# Nanobody substitutions at a helix-and-loop site of an AraC effector-binding domain

The site on this AraC effector-binding domain-containing protein poses a mixed chemical problem. A helix presents small and nonpolar residues alongside charged ones, while the neighbouring loops are rich in glycine and proline and expose backbone polar groups. A binder must cover the nonpolar surface without leaving buried polar groups unpaired.

Target sequence: MFTKCEIKDKPAQPIMSIRMRTAVQELPNVLGKAFGDVAMAIGQQGQQPGGPPFVAYYNMDMQDLDIEVGFPVAKKLQAKGDVKPGEIPAGKVATTVYTGPYGDGMKEAYEALSKLVEEKGLAPTGVVYEIYFNSPMDTPPEKLQTQIVFPLKG

Starting design, a 122-residue nanobody (VHH): QVQLVESGGGLVQAGGSLRLSCAASGSFVSVLFMGWYRQAPGKQRELVAVIPGFVYPGYADSVEGRSTISSDNAKNTVYLQLSSLKPEDTAVYYCNALLTNEDNPRDWYNYWGQGTQVTVSS

Predicted starting complex, target first:
């Protein structure tokens, strides 16, 4: 299930992240390490994550996903190896909060967002963010909450 | 309100061991991040160890091989085991956690404990 899809304005958000390529089947393996590496890079600079972890999807080729994995931070930090400072751009977004297991139920939320964007005559940038409000390590799949965000063009 | 309470600090001779605890209490449903930091007098706060909610722990180079971070989910407690302690490990040790609200996981907060003193004598 997912909340009513909304159009909102969001401020710019500084982040620390790793940009990588992966097949969708490898996501569970690579995301764990990437989030750990990002958390280490933030902590090594005397800082801590400023909010929930996220994955940005820059394409939808399931055999060669272009993703960015990270945490928001309160201020711009320095690069540490593969972990680089960046920003989620300010702007208009279409968004919903999905509750449930990762996978099939999320597709309906994605479709609802796409429909809202089309109905409003707006254009997505092609980037999608997933923001994870709880951890699968301590949360049953049916209670997982993920915010899905479609940035919109101007 | 969530509180983080550190314990397990104290005076120990070089080469000794301590087990620090960070107990989380209050209304929360998920741990997105937990980390141990330390601050010696006149120095900046520095990372010791992290355990993000999805993943393997990470350790600062200064304590790698001499520390283990672990959790007890039933007690909402994260532990930092320090061994082969050195005088340069003397510091106040703080835990930090990013936690989600019990009633609305869309609400999240970052919390710090009050700190526990570790003093390593030569």
């Amino acid at each position: 299930m997912f909340t009513k899809c909304e159009i909102k304005d969001k401020p710019a958000q500084p982040i620390m992240s790793i940009r990588m390529r992966t097949a969708v089947q490898e996501l569970p393996n690579v995301l764990g390490k990437a989030f750990g590496d990002v958390a280490m890079a933030i902590g090594q600079q005397g800082q801590q994550p400023g909010g929930p972890p996220f994955v940005a999807y820059y394409n939808m080729d399931m055999q060669d996903l272009d993703i960015e994995v990270g945490f928001p931070v309160a201020k711009k930090l320095q690069a540490k190896g593969d972990v680089k400072p960046g920003e989620i751009p300010a702007g208009k977004v279409a968004t919903t909060v999905y509750t449930g297991p990762y996978g099939d139920g999320m597709k309906e939320a994605y479709e609802a967002l796409s429909k809202l964007v089309e109905e409003k005559g707006l254009a997505p940038t092609g980037v999608v963010y997933e923001i994870y409000f709880n951890s699968p390590m301590d949360t049953p799949p049916e209670k997982l909450q993920t915010q899905i965000v479609f940035p919109l063009k101007g | 309100q969530v509180q983080l309470v550190e314990s397990g600090g104290g005076l120990v001779q070089a080469g000794g061991s301590l087990r620090l605890s960070c107990a989380a209490s209050g209304s929360f449903v998920s741990v997105l991040f937990m980390g141990w930091y330390r601050q010696a007098p006149g120095k900046q706060r520095e990372l010791v160890a992290v355990i993000p909610g999805f993943v393997y722990p990470g350790y600062a180079d200064s304590v790698e091989g001499r520390s283990t971070i672990s959790s007890d989910n039933a007690k909402n407690t994260v532990y930092l085991q320090l061994s082969s302690l050195k005088p340069e490990d003397t510091a106040v040790y703080y835990c930090n956690a990013l936690l989600t609200n019990e009633d609305n996981p869309r609400d999240w907060y970052n919390y710090w404990g009050q700190g526990t003193q570790v003093t390593v004598s030569s």

All structures and reported effects on binding come from computation, with no experiment behind them. Residues are numbered sequentially along each chain, not by an antibody scheme. Each variant adds a substitution to the running best, initially the starting design, and is compared with it.

## 1. W108Y

W108Y performs about as well as the starting design in silico and is not retained. Binder Trp108, in CDR3, lies against target Gly50, Gly51, Pro52 and Phe133. The smaller tyrosine ring keeps only Gly51 and Pro52, which suggests that the extra reach of the indole contributes little.

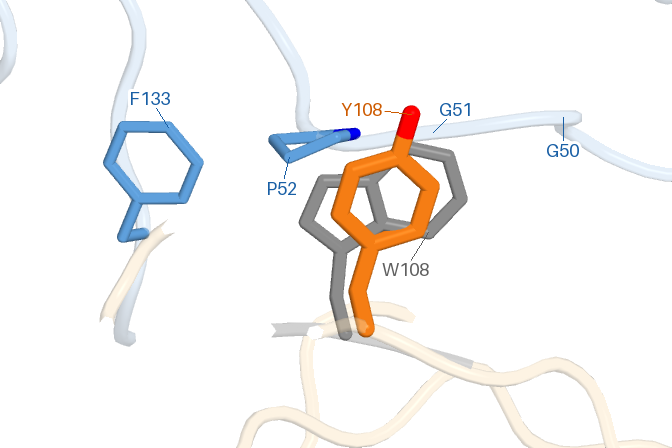
W108Y beside target Gly50, Gly51, Pro52 and Phe133, with the old side chain in gray, the new one in orange and target residues in blue. These views use one predicted model apiece and draw its polar contacts as dashes; the text follows the consensus of the predictions, so the two can differ.

## 2. L32P

The L32P variant underperforms in silico, leaving the starting design in place. Binder Leu32, in CDR1, bridges two target loops, touching Pro52 and Pro53 on one and Phe133 and Asn134 on the other. Proline cannot be placed reliably in the model, so its contacts are uncertain. Its short ring and constrained backbone may be unable to reproduce that bridge.

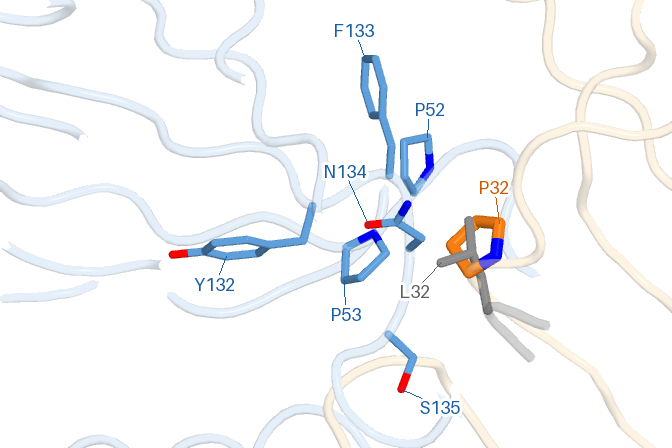
L32P near target Pro52, Pro53, Phe133 and Asn134.

## 3. N110K

With N110K, the design underperforms in silico, and the substitution is dropped. Binder Asn110, in CDR3, only grazes target Gln48 and Pro49. Lysine is similarly marginal, also brushing Gly50, while binder Trp108 loses its contact with that glycine. Variant 1 loses the same contact without penalty, so the cost may instead lie in bringing an unpaired charge to this uncharged stretch of loop.

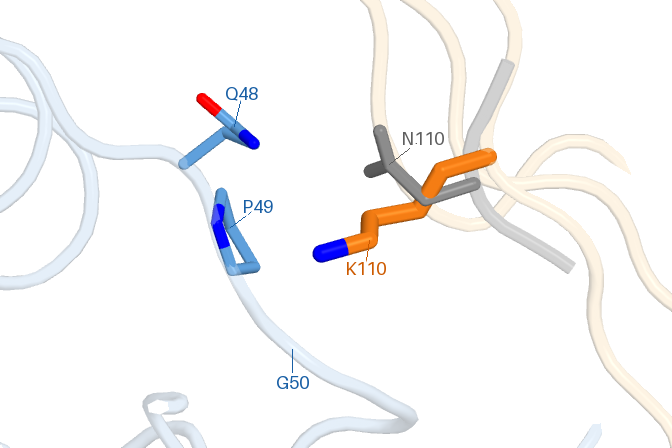
N110K alongside target Gln48, Pro49 and Gly50.

## 4. P52V

P52V outperforms the starting design in silico and becomes the running best. In CDR2, binder Pro52 rests on Gly36 of the target helix, whereas valine reaches the aromatic rings of target Phe35 and Phe71. Binder Phe54 also gains contact with target Asp138, and the backbone hydrogen bond from binder Gly53 to target Ser135 disappears. The improved nonpolar packing plausibly outweighs that loss.

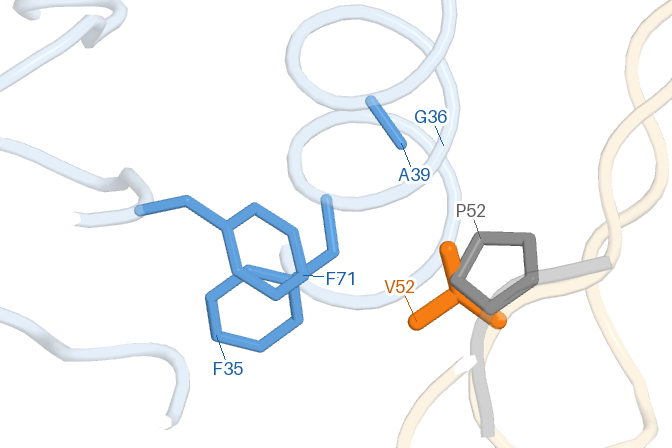
P52V with target Phe35, Gly36, Ala39 and Phe71.

## 5. V55D

Adding V55D yields a design that outperforms the running best in silico, so P52V/V55D is carried forward. Valine and aspartate at this CDR2 position both lie against target Met137, and binder Phe54 loses its recent contact with target Asp138. The contacts do not explain the gain, since the new carboxylate has no evident polar partner on the target.

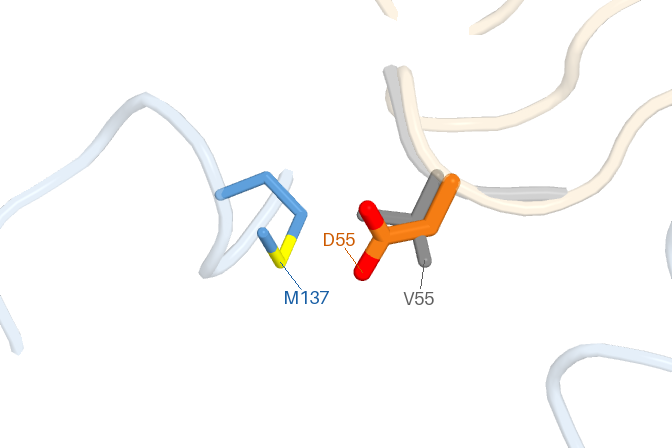
V55D next to target Met137.

## 6. G58W

G58W underperforms by a wide margin in silico and is discarded. Binder Gly58, in CDR2, scarcely reaches target Met40. Tryptophan spreads over Gly36, Asp37 and Met40 on the target helix, while binder Val50 loses its hold on Met40. Despite the broader coverage, the rigid indole may crowd the helix or shield Asp37 from water without offering a countercharge.

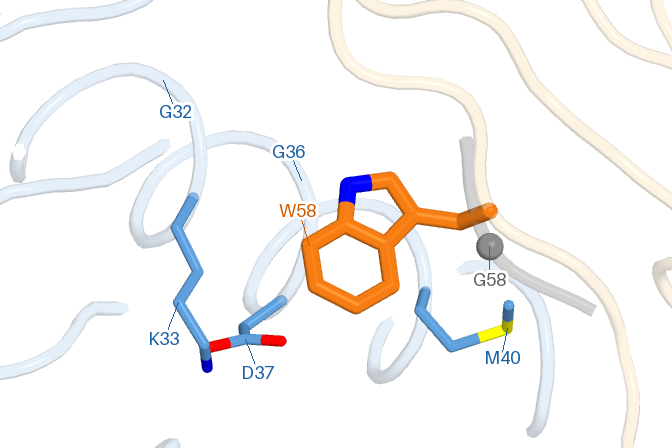
G58W against target Gly36, Asp37 and Met40.

## 7. F33E

In silico, F33E underperforms severely, and P52V/V55D remains the running best. Binder Phe33, in CDR1, covers target Ala39 and Pro49, spanning the helix and the loop that follows it. Glutamate keeps only Pro49. Binder Val50 picks up Ala39 and binder Asn110 forms a hydrogen bond to the backbone of target Pro49, but these do not compensate. A carboxylate is probably costly to bury in this nonpolar spot.

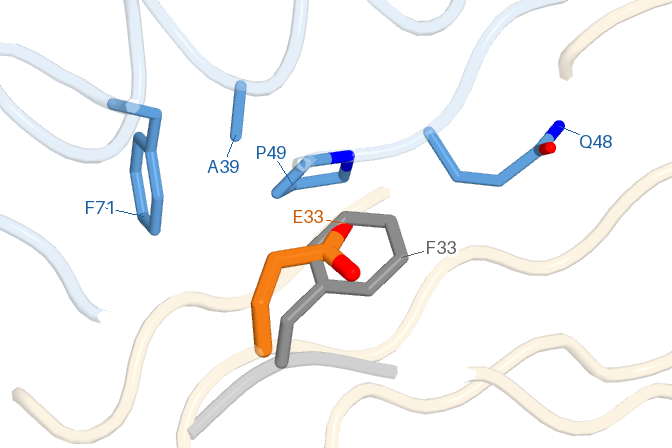
F33E near target Ala39, Gln48, Pro49 and Phe71.

## 8. L32I

The conservative substitution L32I underperforms in silico and is not kept. Isoleucine preserves the contacts of binder Leu32 with target Pro53, Phe133 and Asn134 but loses target Pro52. The two side chains are isomers of similar hydrophobicity, so shape is the likely cause: branching next to the backbone appears to fill the space between the loops less well.

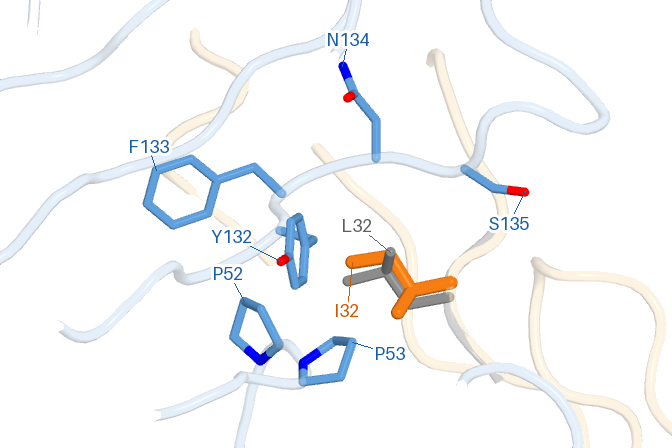
L32I among target Pro52, Pro53, Phe133 and Asn134.

## 9. F54R

F54R is roughly level with the running best in silico, which therefore stands. In this background, binder Phe54 in CDR2 has no persistent contact with the target. Arginine lies against target Asp138 and forms a salt bridge with it. The ion pair may only repay the cost of stripping water from both charges and ordering a flexible side chain.

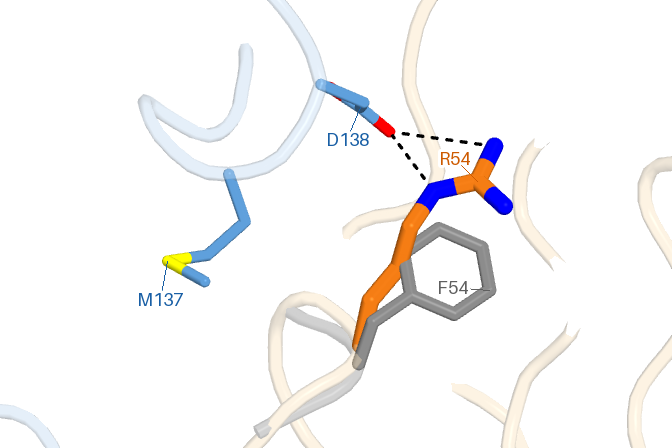
F54R beside target Met137 and Asp138.

## 10. F33Q

F33Q heavily underperforms the running best in silico and is set aside. Like glutamate, glutamine at binder position 33 retains target Pro49 and loses Ala39. Binder Asn110 again bonds to the backbone of target Pro49, and binder Asn96 loses contact with target Gln48. Because glutamine is neutral, charge alone cannot account for both results. Replacement of a broad nonpolar ring with a polar group is the more likely shared cause.

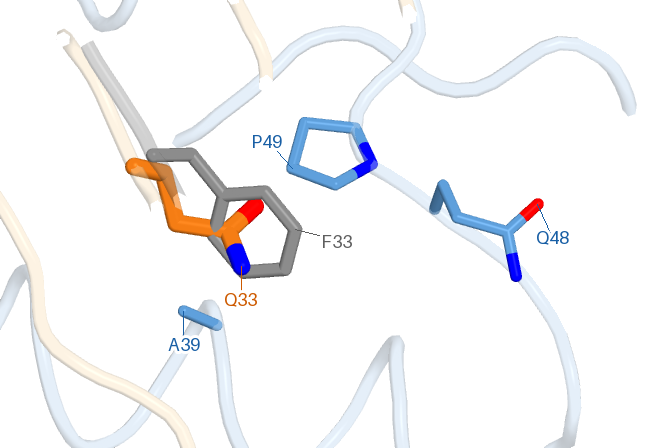
F33Q with target Ala39, Gln48 and Pro49.

## 11. L32V

A large deficit follows L32V, which underperforms in silico and is not adopted. Valine touches only target Pro53, giving up the contacts of binder Leu32 with Pro52, Phe133 and Asn134. It is branched like isoleucine but one carbon shorter, and it no longer links the two target loops. Together with the proline and isoleucine results, this suggests that both the reach and the shape of leucine matter.

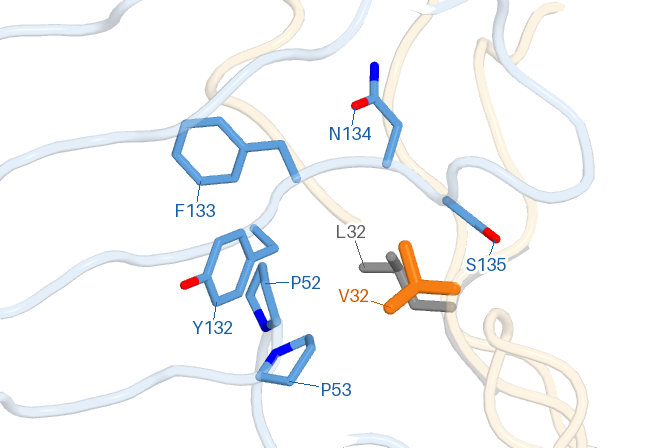
L32V near target Pro52, Pro53, Phe133 and Asn134.

## 12. N110H

N110H underperforms in silico, so the running best is unchanged. Where binder Asn110 makes only glancing contact, histidine rests on target Gln48 and forms a hydrogen bond to the backbone of target Pro49. These added contacts do not explain the decline. Histidine is usually neutral, which weakens the charge argument raised for lysine; the larger size of both replacements is a possible common factor.

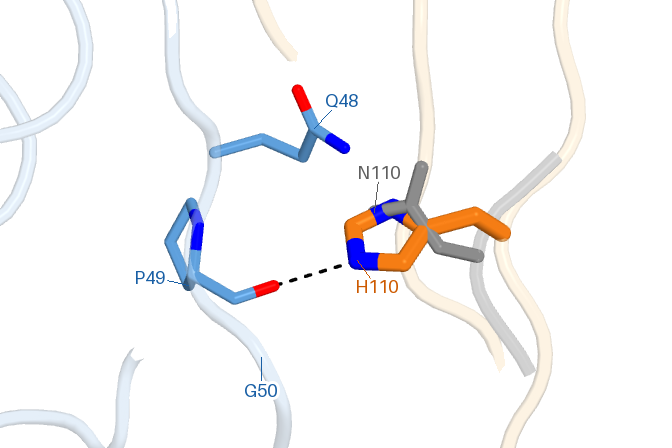
N110H alongside target Gln48, Pro49 and Gly50.

## 13. V29I

V29I makes no appreciable difference in silico, and valine is kept. Binder Val29, in CDR1, skims target Asp138 and Thr139, and isoleucine adds only a similarly faint contact with target Asn134. The position appears too peripheral for one more carbon to matter.

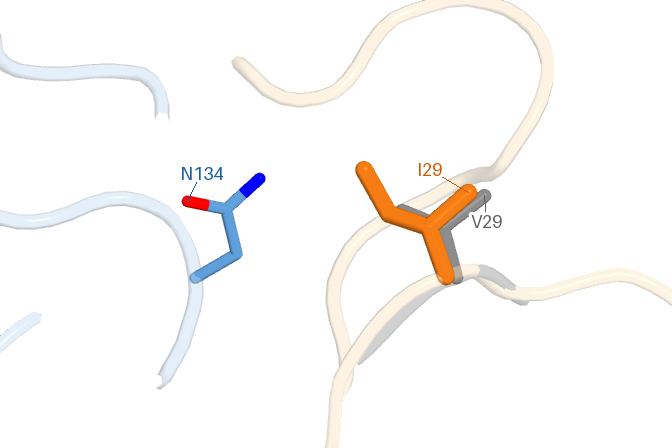
V29I next to target Asn134.

## 14. S30F

The S30F variant underperforms sharply in silico and goes no further. Binder Ser30, in CDR1, sits against target Asn134 and forms hydrogen bonds to target Asp138 and the backbone of Ser135. Phenylalanine keeps the Asn134 contact but loses both bonds, and the backbone of binder Val31 also releases target Asp138. A new bond from binder Asn110 to the backbone of target Pro49 does not offset this. The bulky ring, lacking a hydroxyl, probably dismantles a polar anchor for CDR1.

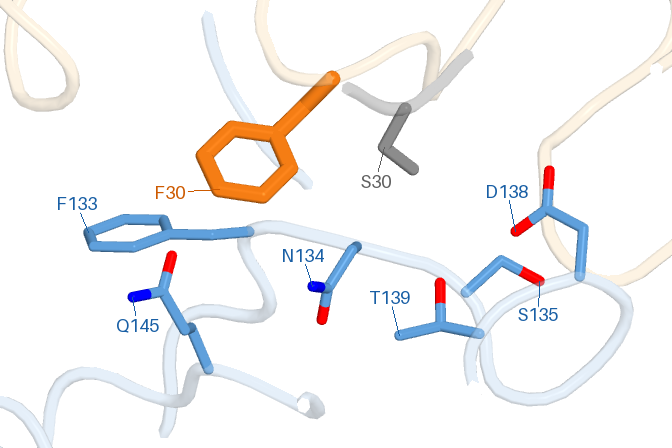
S30F near target Asn134, Ser135, Asp138 and Thr139.

## 15. G58K

G58K outperforms P52V/V55D in silico and is retained. Where binder Gly58 hardly meets target Met40, lysine lies along target Gly36 and Asp37 and forms a salt bridge with Asp37, despite the like charge of target Lys33 nearby. Binder framework residue Leu47 gains a backbone-to-backbone hydrogen bond with target Gly43. Binder Val50 loses target Met40, as it does with tryptophan, so that loss does not explain the opposite outcomes. A flexible chain ending in a complementary charge probably suits this helix face better than a rigid ring.

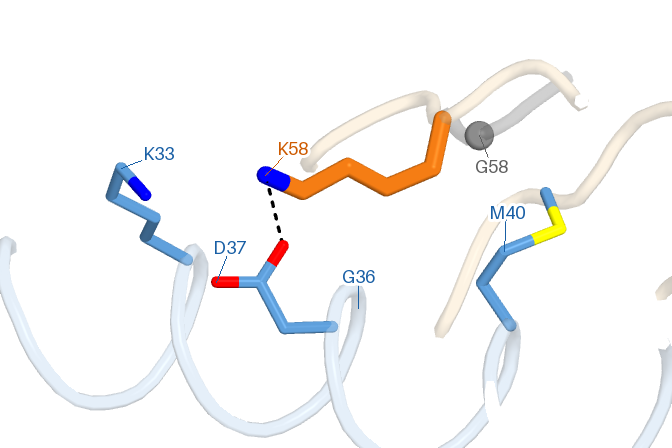
G58K with target Lys33, Gly36, Asp37 and Met40.

## The resulting design and what the target favors

The best design overall is P52V/V55D/G58K, with all its substitutions in CDR2. It far outperforms the starting design in silico, and its interface is predicted with confidence.

Final sequence: QVQLVESGGGLVQAGGSLRLSCAASGSFVSVLFMGWYRQAPGKQRELVAVIVGFDYPKYADSVEGRSTISSDNAKNTVYLQLSSLKPEDTAVYYCNALLTNEDNPRDWYNYWGQGTQVTVSS

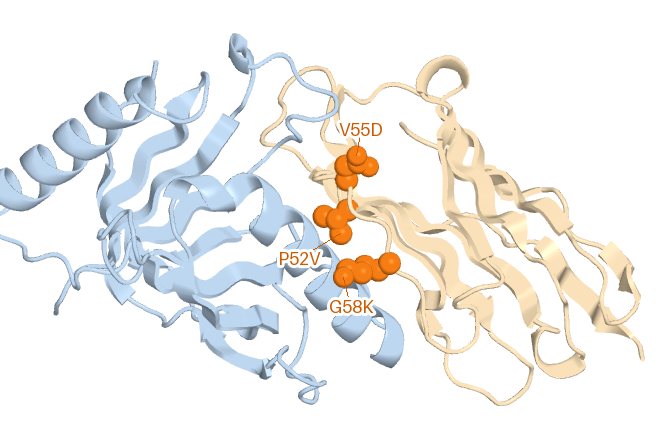
The final complex, with the target in pale blue, the binder in pale orange and the side chains that differ from the start as orange spheres.

In the final model, binder Gly53 again bonds to target Ser135, and binder Phe54 contacts target Gly32, Phe35 and Pro136. Framework and CDR3 residues complete the interface, with binder Tyr37 and Leu47 on the end of the target helix, binder Trp112 on target Gln48 and binder Arg106 on target Val97 and Phe133. These last four positions remain untested.

The predictions favor closely fitted nonpolar side chains at three binder positions: leucine at 32 between the target's Pro52 and Phe133 loops, phenylalanine at 33 over target Ala39 and Pro49, and valine at 52 against target Phe35 and Phe71. They also favor a small hydrogen-bonding serine at binder position 30 for target Ser135 and Asp138, and lysine at 58 to pair with target Asp37. Aspartate at 55 is preferred to valine for reasons the contacts leave open, while positions 29, 54 and 108 tolerate the replacements tried.

The predictions disfavor shorter or differently branched side chains at binder position 32, polar ones at 33, bulky aromatics at 30 and 58, and lysine or histidine at 110. An added contact or salt bridge does not by itself improve predicted binding, which appears to depend on how well each side chain fits its surroundings.